Client: The target is YybR, a putative HTH-type transcriptional regulator, or possibly one domain of it: MKPNTDIICVKSLKKIMEIFGGKWSFLIMGELHDGAKRFNEMNRNLGISTKALSDALKSLEANGIITRTVYPTSPVTVEYSLTEKGRDFEQVFIEMRNWGMKWLKNDI

My starting design is a 76-residue minibinder: PSDIEIKIELLQQLIDSFEDSLEYVLDELEEIDASGADDGGDGRMSKAKLKTLRRDLRAFIAIFKEWKRELEEQLQ

In silico complex, binder last:
């Protein structure tokens, strides 16, 4: 009997949903694509409440997608950036988009 | 529920979330068009970036819908 290796695991799909189940997660990854940004930069670009952005950033950090770096400036400077895991996950989305554009072009 | 049913529900939640993000992007593009500017102004996202997000979000929604349809066929 051969193991079943061709199905999407529920655990994997639940993890994807945990990371991207919020309205802002995909947009925040787009904000950080080109480098680290401060909270106020992202908040200004997205035009959302500080609470909404703070909650989304905490979730992405908890999932290892972004990291928060604190610099000892006056006042203290905080920057957010994609981790290696976050950049790898971004590449998964690029490949999915390419697949969708090739095979689902009538729906895009 | 079966594993297939769980996957269908999770895919629907992803579709809903990405459609919410697309609505935000479409609203921002409409505001830029109404103002006549080429960018978001005052530090908001550019029209070019919003168009890229729109295209990508539509592609992902289409992908999630296709995967959901395939799983629904397996229930028959």
């Amino acid at each position: 009997m051969k193991p079943n290796t061709d199905i999407i695991c529920v655990k994997s799909l639940k993890k994807i949903m945990e990371i991207f189940g919020g309205k802002w997660s995909f947009l925040i990854m787009g904000e950080l694509h080109d480098g680290a940004k401060r909270f106020n930069e992202m908040n200004r670009n997205l035009g959302i409440s500080t609470k909404a952005l703070s909650d989304a950033l905490k979730s992405l950090e908890a999932n290892g997608i972004i990291t928060r770096t604190v610099y000892p400036t006056s006042p203290v400077t905080v920057e957010y950036s994609l981790t290696e895991k976050g950049r790898d996950f971004e590449q998964v989305f690029i490949e999915m988009r390419n697949w969708g554009m090739k095979w689902l072009k009538n729906d895009i | 529920p079966s594993d297939i049913e769980i996957k269908i529900e999770l895919l629907q939640q992803l579709i809903d979330s990405f459609e919410d993000s697309l609505e935000y992007v479409l609203d921002e593009l409409e505001e830029i068009d109404a103002s006549g500017a080429d960018d978001g102004g005052d530090g908001r996202m550019s029209k070019a970036k919003l168009k890229t997000l729109r295209r990508d979000l539509r592609a992902f929604i289409a992908i999630f819908k296709e995967w959901k349809r395939e799983l629904e066929e397996q229930l028959q």

Where does it sit?

Consultant: Binder helix 1 runs along the target from V10 and L13, past M17 and the turn at G21 to K23, to W24 and L27. A loop leads to helix 2, which lies across target F26, F93, M96, R97 and L104. All the structures and outcomes here are computed, not measured, and real binding may differ.

Client: Would the F60V mutant be preferred over the starting template for engaging the target?

Consultant: No; neither is predicted to bind better. F60, in binder helix 2, rests against target F26, F93, M96 and R97. Valine reaches only F93 and M96, and binder I63 loses contact with target G100 and L104. The aromatic ring appears dispensable, but the template stays as it is.

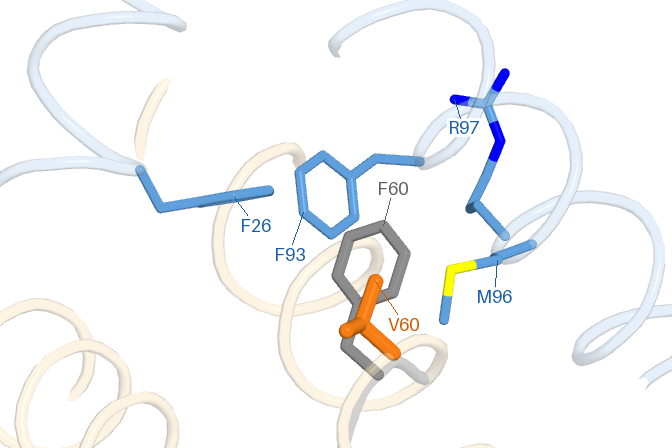
F60V beside target F26, F93, M96 and R97, with the old side chain gray, the new one orange and target residues blue. These views use one predicted model apiece and draw its polar contacts as dashes; some don't hold up in repeat predictions, and the text doesn't count them.

Client: Does F18W improve recognition of the target?

Consultant: No; predicted recognition is essentially unaffected. F18, in helix 1, meets target F20, F26 and F93. Tryptophan keeps F26 and F93 and forms a hydrogen bond to the F20 backbone, while binder S17 loses its own bond there. This aromatic cluster seems to accept a larger ring without rewarding it.

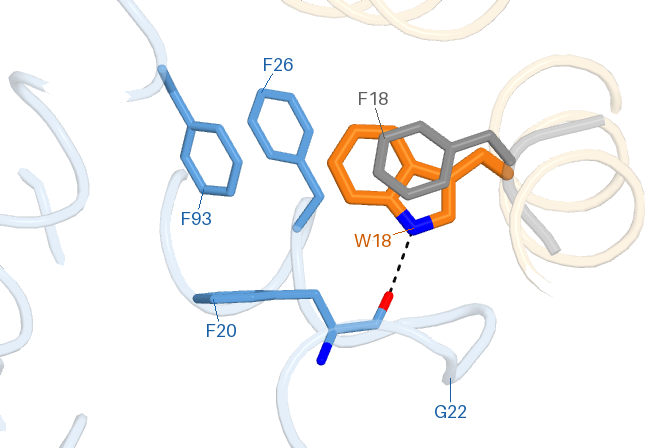
F18W with target F20, G22, F26 and F93.

Client: Is binding increased, decreased or unchanged by M45K?

Consultant: Greatly decreased, in the prediction. Binder M45 is in the loop and only grazes target E31, N45 and L46; lysine brushes N45 alone. Such light contacts don't explain so large a loss. Methionine may help hold the loop in shape, but that is conjecture.

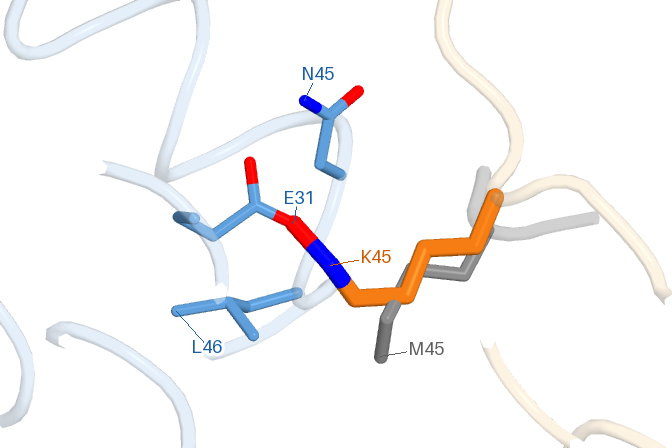
M45K near target E31, N45 and L46.

Client: Briefly, what is the expected effect of L14Q?

Consultant: It is expected to diminish binding. L14, in helix 1, sits against target I16, M17 and F20. Glutamine loses I16, and its binder neighbors L10, L11 and Q13 give up contacts with target L13 or M17, though binder F64 gains M17. A polar amide probably suits this oily patch poorly.

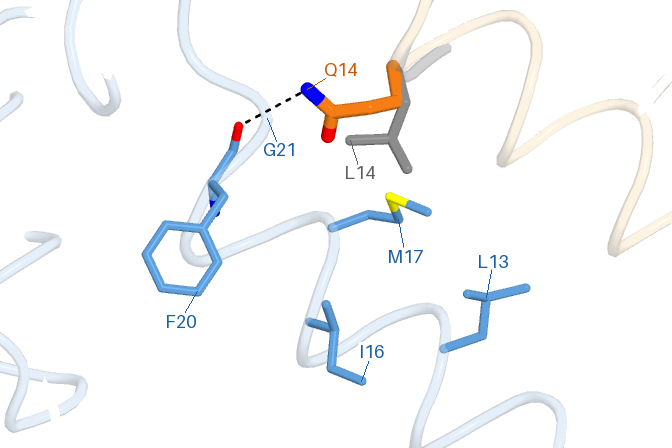
L14Q among target L13, I16, M17, F20 and G21.

Client: How do you rate F18M?

Consultant: Harmful to predicted binding, most likely. Where phenylalanine engages target F20, F26 and F93, methionine makes only a glancing contact with F93, and binder W67 loses target M96. Since tryptophan is tolerated, I infer that the position needs a broad aromatic face, which a flexible hydrophobic chain cannot supply.

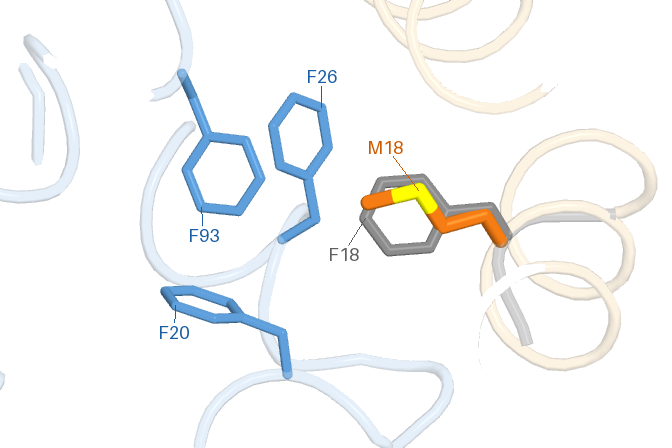
F18M with target F20, F26 and F93.

Client: Summarise the binding consequence of D3W.

Consultant: Sharply reduced binding is predicted. D3, near the start of helix 1, touches target V10. Tryptophan keeps that contact and adds target D6 and I7, but binder K7 loses its hydrogen bond to the target I8 backbone. The added surface evidently fails to make up for whatever aspartate provides.

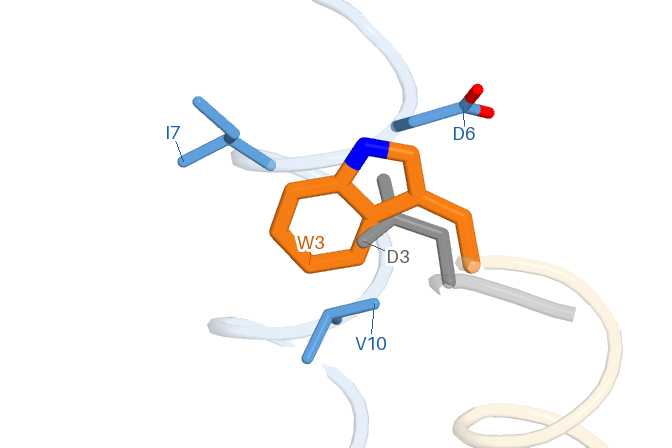
D3W beside target D6, I7 and V10.

Client: Would L14Y be preferred over the template?

Consultant: No, the template is predicted to bind better. Tyrosine keeps target I16 and M17 and hydrogen-bonds to the backbone of L13 and M17, but loses F20. Binder K7, L10 and L11 also shed contacts, although Y24 and M45 gain some farther away. Taken with glutamine, this suggests the patch favors a nonpolar side chain of about leucine's size.

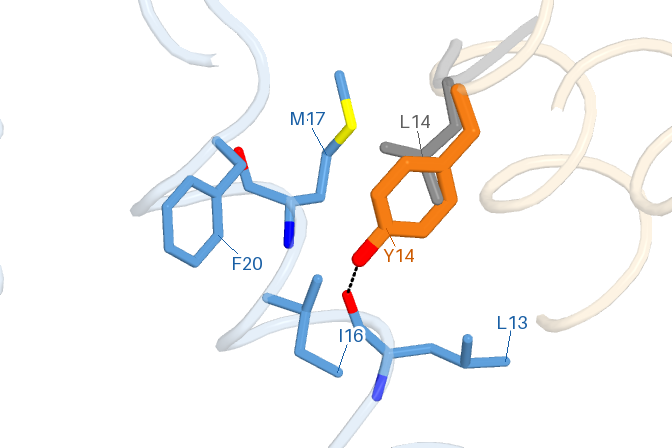
L14Y with target L13, I16, M17 and F20.

Client: Does S21T improve recognition?

Consultant: No; modelled recognition stays about the same. S21, in helix 1, hydrogen-bonds to the backbone of target K23. Threonine preserves that bond and adds a contact with target L27, while binder S17 loses its bond to target F20. Either small hydroxyl side chain seems to serve.

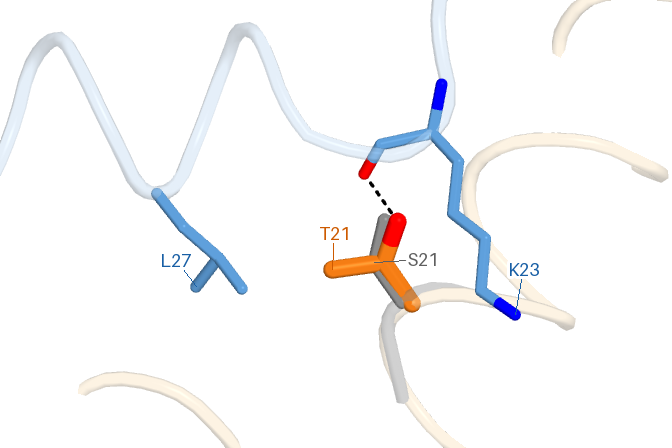
S21T next to target K23 and L27.

Client: How would you classify the effect of I6Y on binding?

Consultant: Decreased, according to the model. Isoleucine and tyrosine both touch target V10 from helix 1, but with tyrosine, binder D3 loses V10 and binder L10 loses target M17. The larger ring may disturb the seating of this end of the helix without finding a new partner.

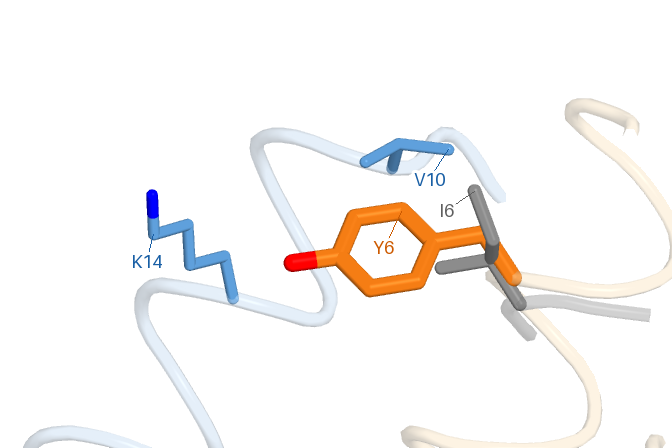
I6Y near target V10 and K14.

Client: What should I expect from D3M?

Consultant: Expect much weaker binding. Methionine still touches target V10, but binder K7 again loses its bond to the target I8 backbone. The contacts of binder L10 with target M17 and binder S17 with target G22 also go. Both hydrophobic replacements fare badly, so aspartate's charge may matter, perhaps by stabilizing the start of the helix or positioning K7.

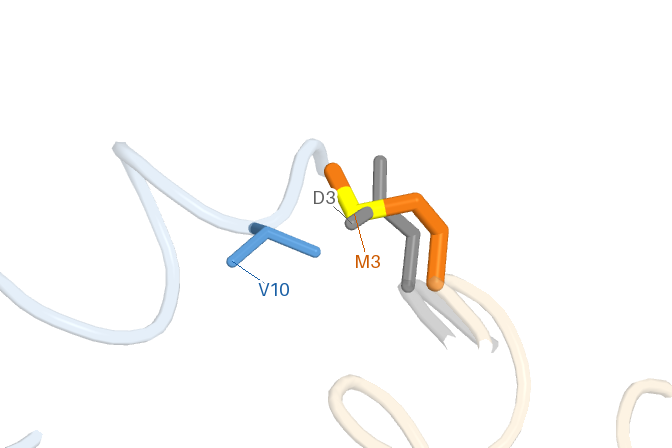
D3M beside target V10.

Client: How does D56L rate?

Consultant: Probably harmful, on the prediction. D56, in helix 2, forms a salt bridge with target R97. Leucine trades it for packing against R97 and F26. Binder L53 loses target L27, and binder K49 comes near both target D34 and the like-charged K37. Nonpolar contact seems a poor substitute for aspartate's pairing with the arginine.

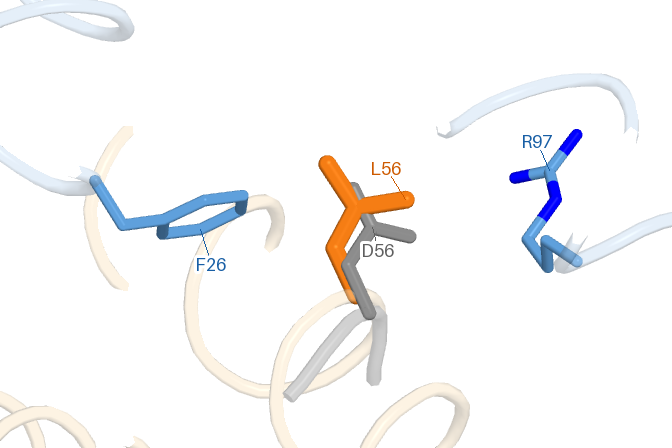
D56L with target F26 and R97.

Client: What is the binding consequence of I63V?

Consultant: Enhanced binding is predicted, so this mutant becomes the template. I63, in helix 2, lies against target M96, W99, G100 and L104. Valine, one carbon smaller, keeps all but G100. No new contact explains the gain; possibly the shorter side chain lets the two helices settle together with less crowding.

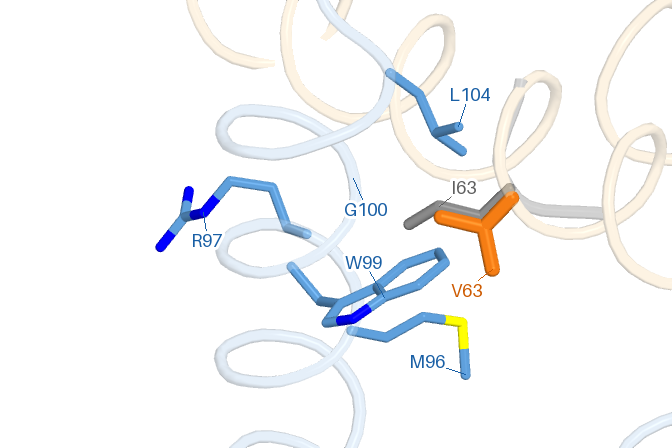
I63V against target M96, R97, W99, G100 and L104.

Client: Would K7F be preferred over the template that now carries I63V?

Consultant: No, the template is predicted to bind far better. K7, in helix 1, hydrogen-bonds to the target I8 backbone and lies along C9, V10 and L13. Phenylalanine cannot make that bond; it leaves C9 and reaches target K14 and M17 instead. Nearby binder residues both gain and lose contacts. I infer that lysine provides a polar anchor that extra hydrophobic contact cannot replace.

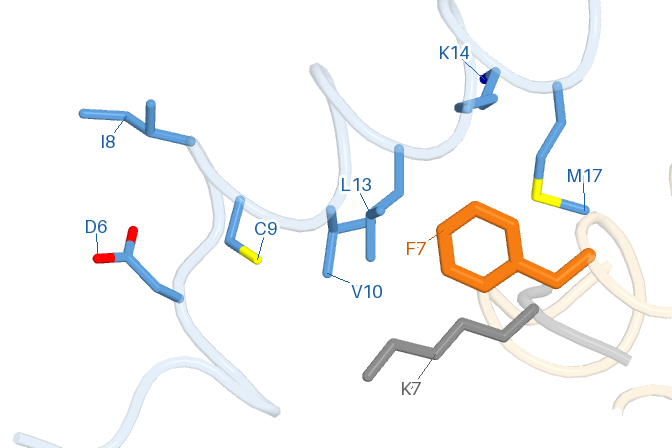
K7F with target D6, I8, C9, V10, L13, K14 and M17.

Client: Does S17L give better recognition?

Consultant: No, predicted recognition worsens. S17, in helix 1, nestles against target G21 and hydrogen-bonds to the backbone of G21 and G22. Leucine replaces those bonds with packing against target F20, G22 and K23, and binder K7 loses its bond to target I8. The glycine turn exposes backbone that probably suits a small polar partner.

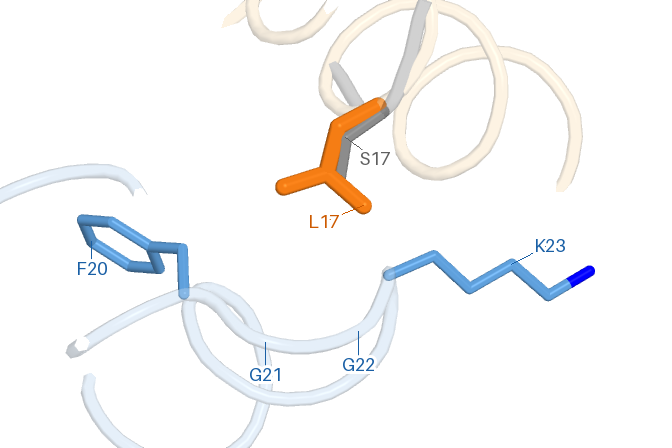
S17L at target F20, G21, G22 and K23.

Client: Does D56E increase binding, decrease it or leave it unchanged?

Consultant: It decreases predicted binding. Glutamate keeps both the packing and the salt bridge with target R97, while target F26 loses binder L53 and gains binder F18. Those shifts don't clearly explain the result. With leucine also disfavored, the position may need aspartate's short reach as well as its charge.

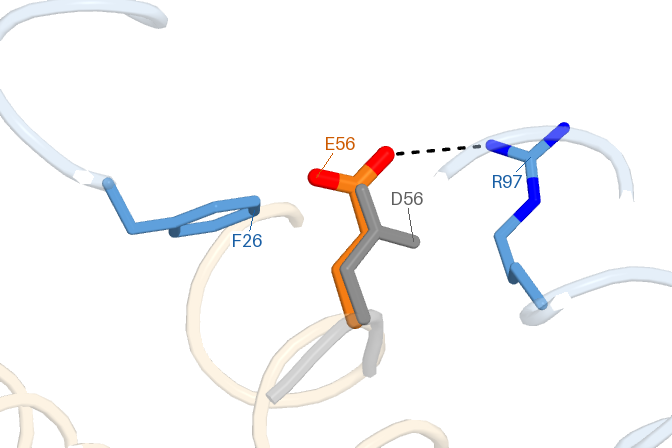
D56E with target F26 and R97.

Client: In short, what is Y24E expected to do?

Consultant: It is expected to diminish binding greatly. Y24, in helix 1, lies against target W24 and L27 and hydrogen-bonds to the L46 backbone. Glutamate keeps W24 and gains a salt bridge with target K23, but loses L27 and the bond to L46. Binder S17 and F18 lose contacts too. Tyrosine's ring and distant hydroxyl appear to be worth more than the new charge pair.

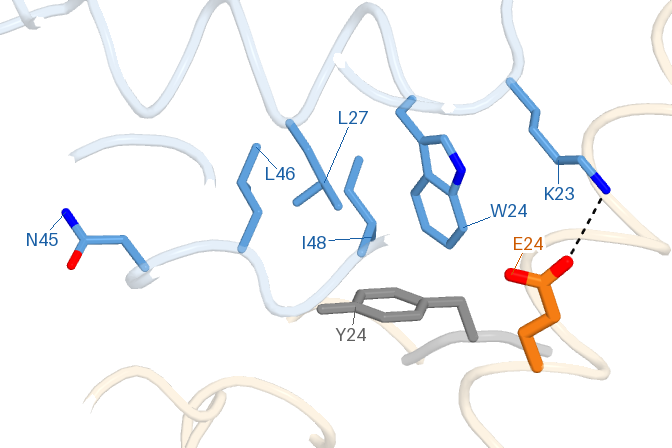
Y24E among target K23, W24, L27, N45, L46 and I48.

Client: What rating would you give W67F?

Consultant: Most likely neutral for predicted binding. In the template, W67 in helix 2 contacts target I8 and M96; phenylalanine contacts target W99 instead. The smaller ring seems to find a comparable resting place, and tryptophan stays in the template.

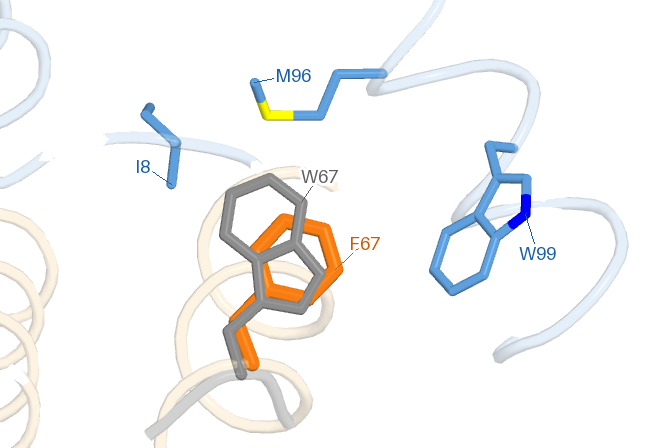
W67F near target I8, M96 and W99.

Client: Sum up what E70Q means for binding.

Consultant: Predicted binding is essentially unaltered. E70, late in helix 2, has no consistent target contact in the template, and glutamine only skims target K2. Removing a charge at the rim apparently matters little, so the substitution is not carried forward.

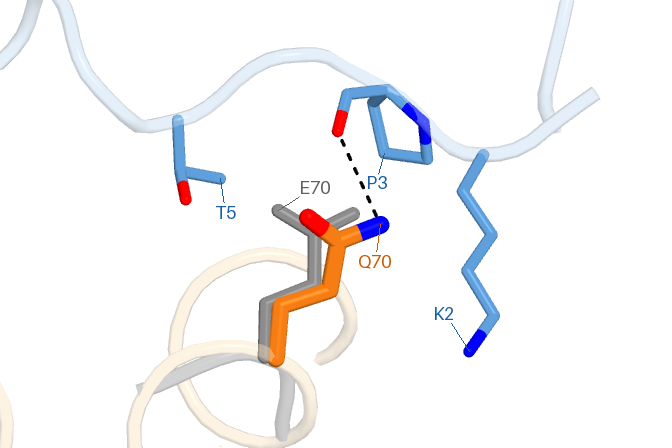
E70Q near target K2, P3 and T5.

Client: Would F60I be preferred over the template?

Consultant: Yes, it is predicted to bind better and becomes the template. Isoleucine keeps target F26, F93 and R97 while giving up M96. Binder F18 gains F26 as binder L53 loses it, and binder M45 gains target N45. Isoleucine may fit well because it is less bulky than phenylalanine yet still reaches F26 and R97, which valine does not. However, valine was assessed without I63V, so that comparison is imperfect.

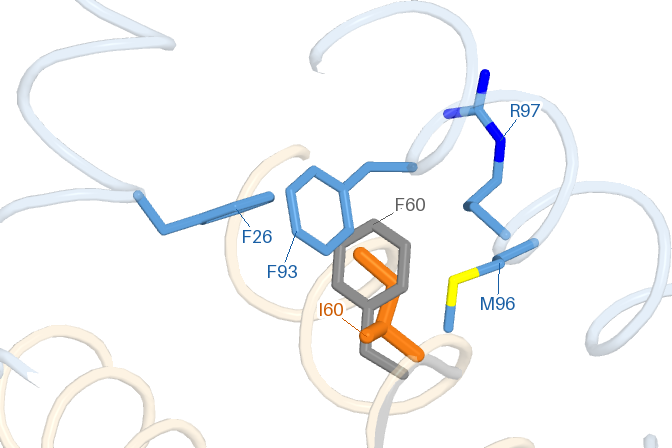
F60I with target F26, F93, M96 and R97.

Client: Which design is best overall?

Consultant: The F60I/I63V mutant, which has a confidently modelled interface and is predicted to bind far better than the start. Its sequence is: PSDIEIKIELLQQLIDSFEDSLEYVLDELEEIDASGADDGGDGRMSKAKLKTLRRDLRAIIAVFKEWKRELEEQLQ

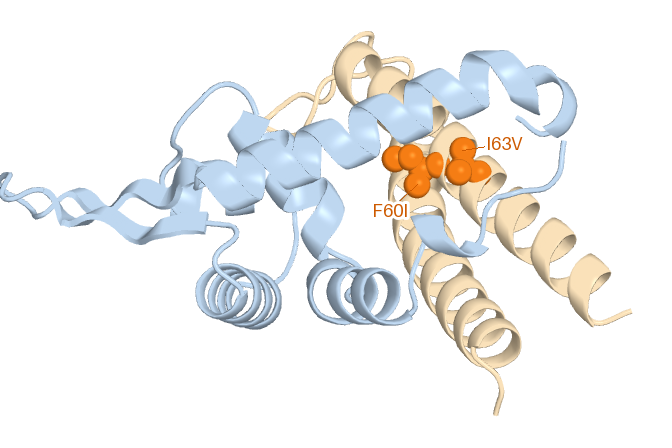
The final complex, with the target pale blue, the binder pale orange and the side chains changed by F60I/I63V as orange spheres.

Client: What does this target want from a binder?

Consultant: The predictions favor precise polar contacts interleaved with closely fitted hydrophobic ones. On helix 1, they favor K7 for the target I8 backbone, S17 for the glycine turn, and serine or threonine at 21 for the K23 backbone. They favor leucine at 14 against target I16 and M17, an aromatic ring at 18 for F26 and F93, and tyrosine at 24 to span W24, L27 and the L46 backbone. Binder D3, I6 and M45 are best kept, although their direct contacts are modest.

On helix 2, they favor aspartate at 56 opposite target R97, with compact branched side chains beyond it: isoleucine at 60 against target F26 and F93, and valine at 63 against M96, W99 and L104. Binder positions 67 and 70 tolerate conservative changes.

Avoid hydrophobic replacements at binder positions 3, 7, 17 and 56, polar or oversized side chains at 14, tyrosine at 6, and losing the ring at 18 or 24. Also avoid lysine at 45 and lengthening D56. In these predictions, a new contact or salt bridge alone does not make a better design, and both gains come from making a hydrophobic side chain smaller.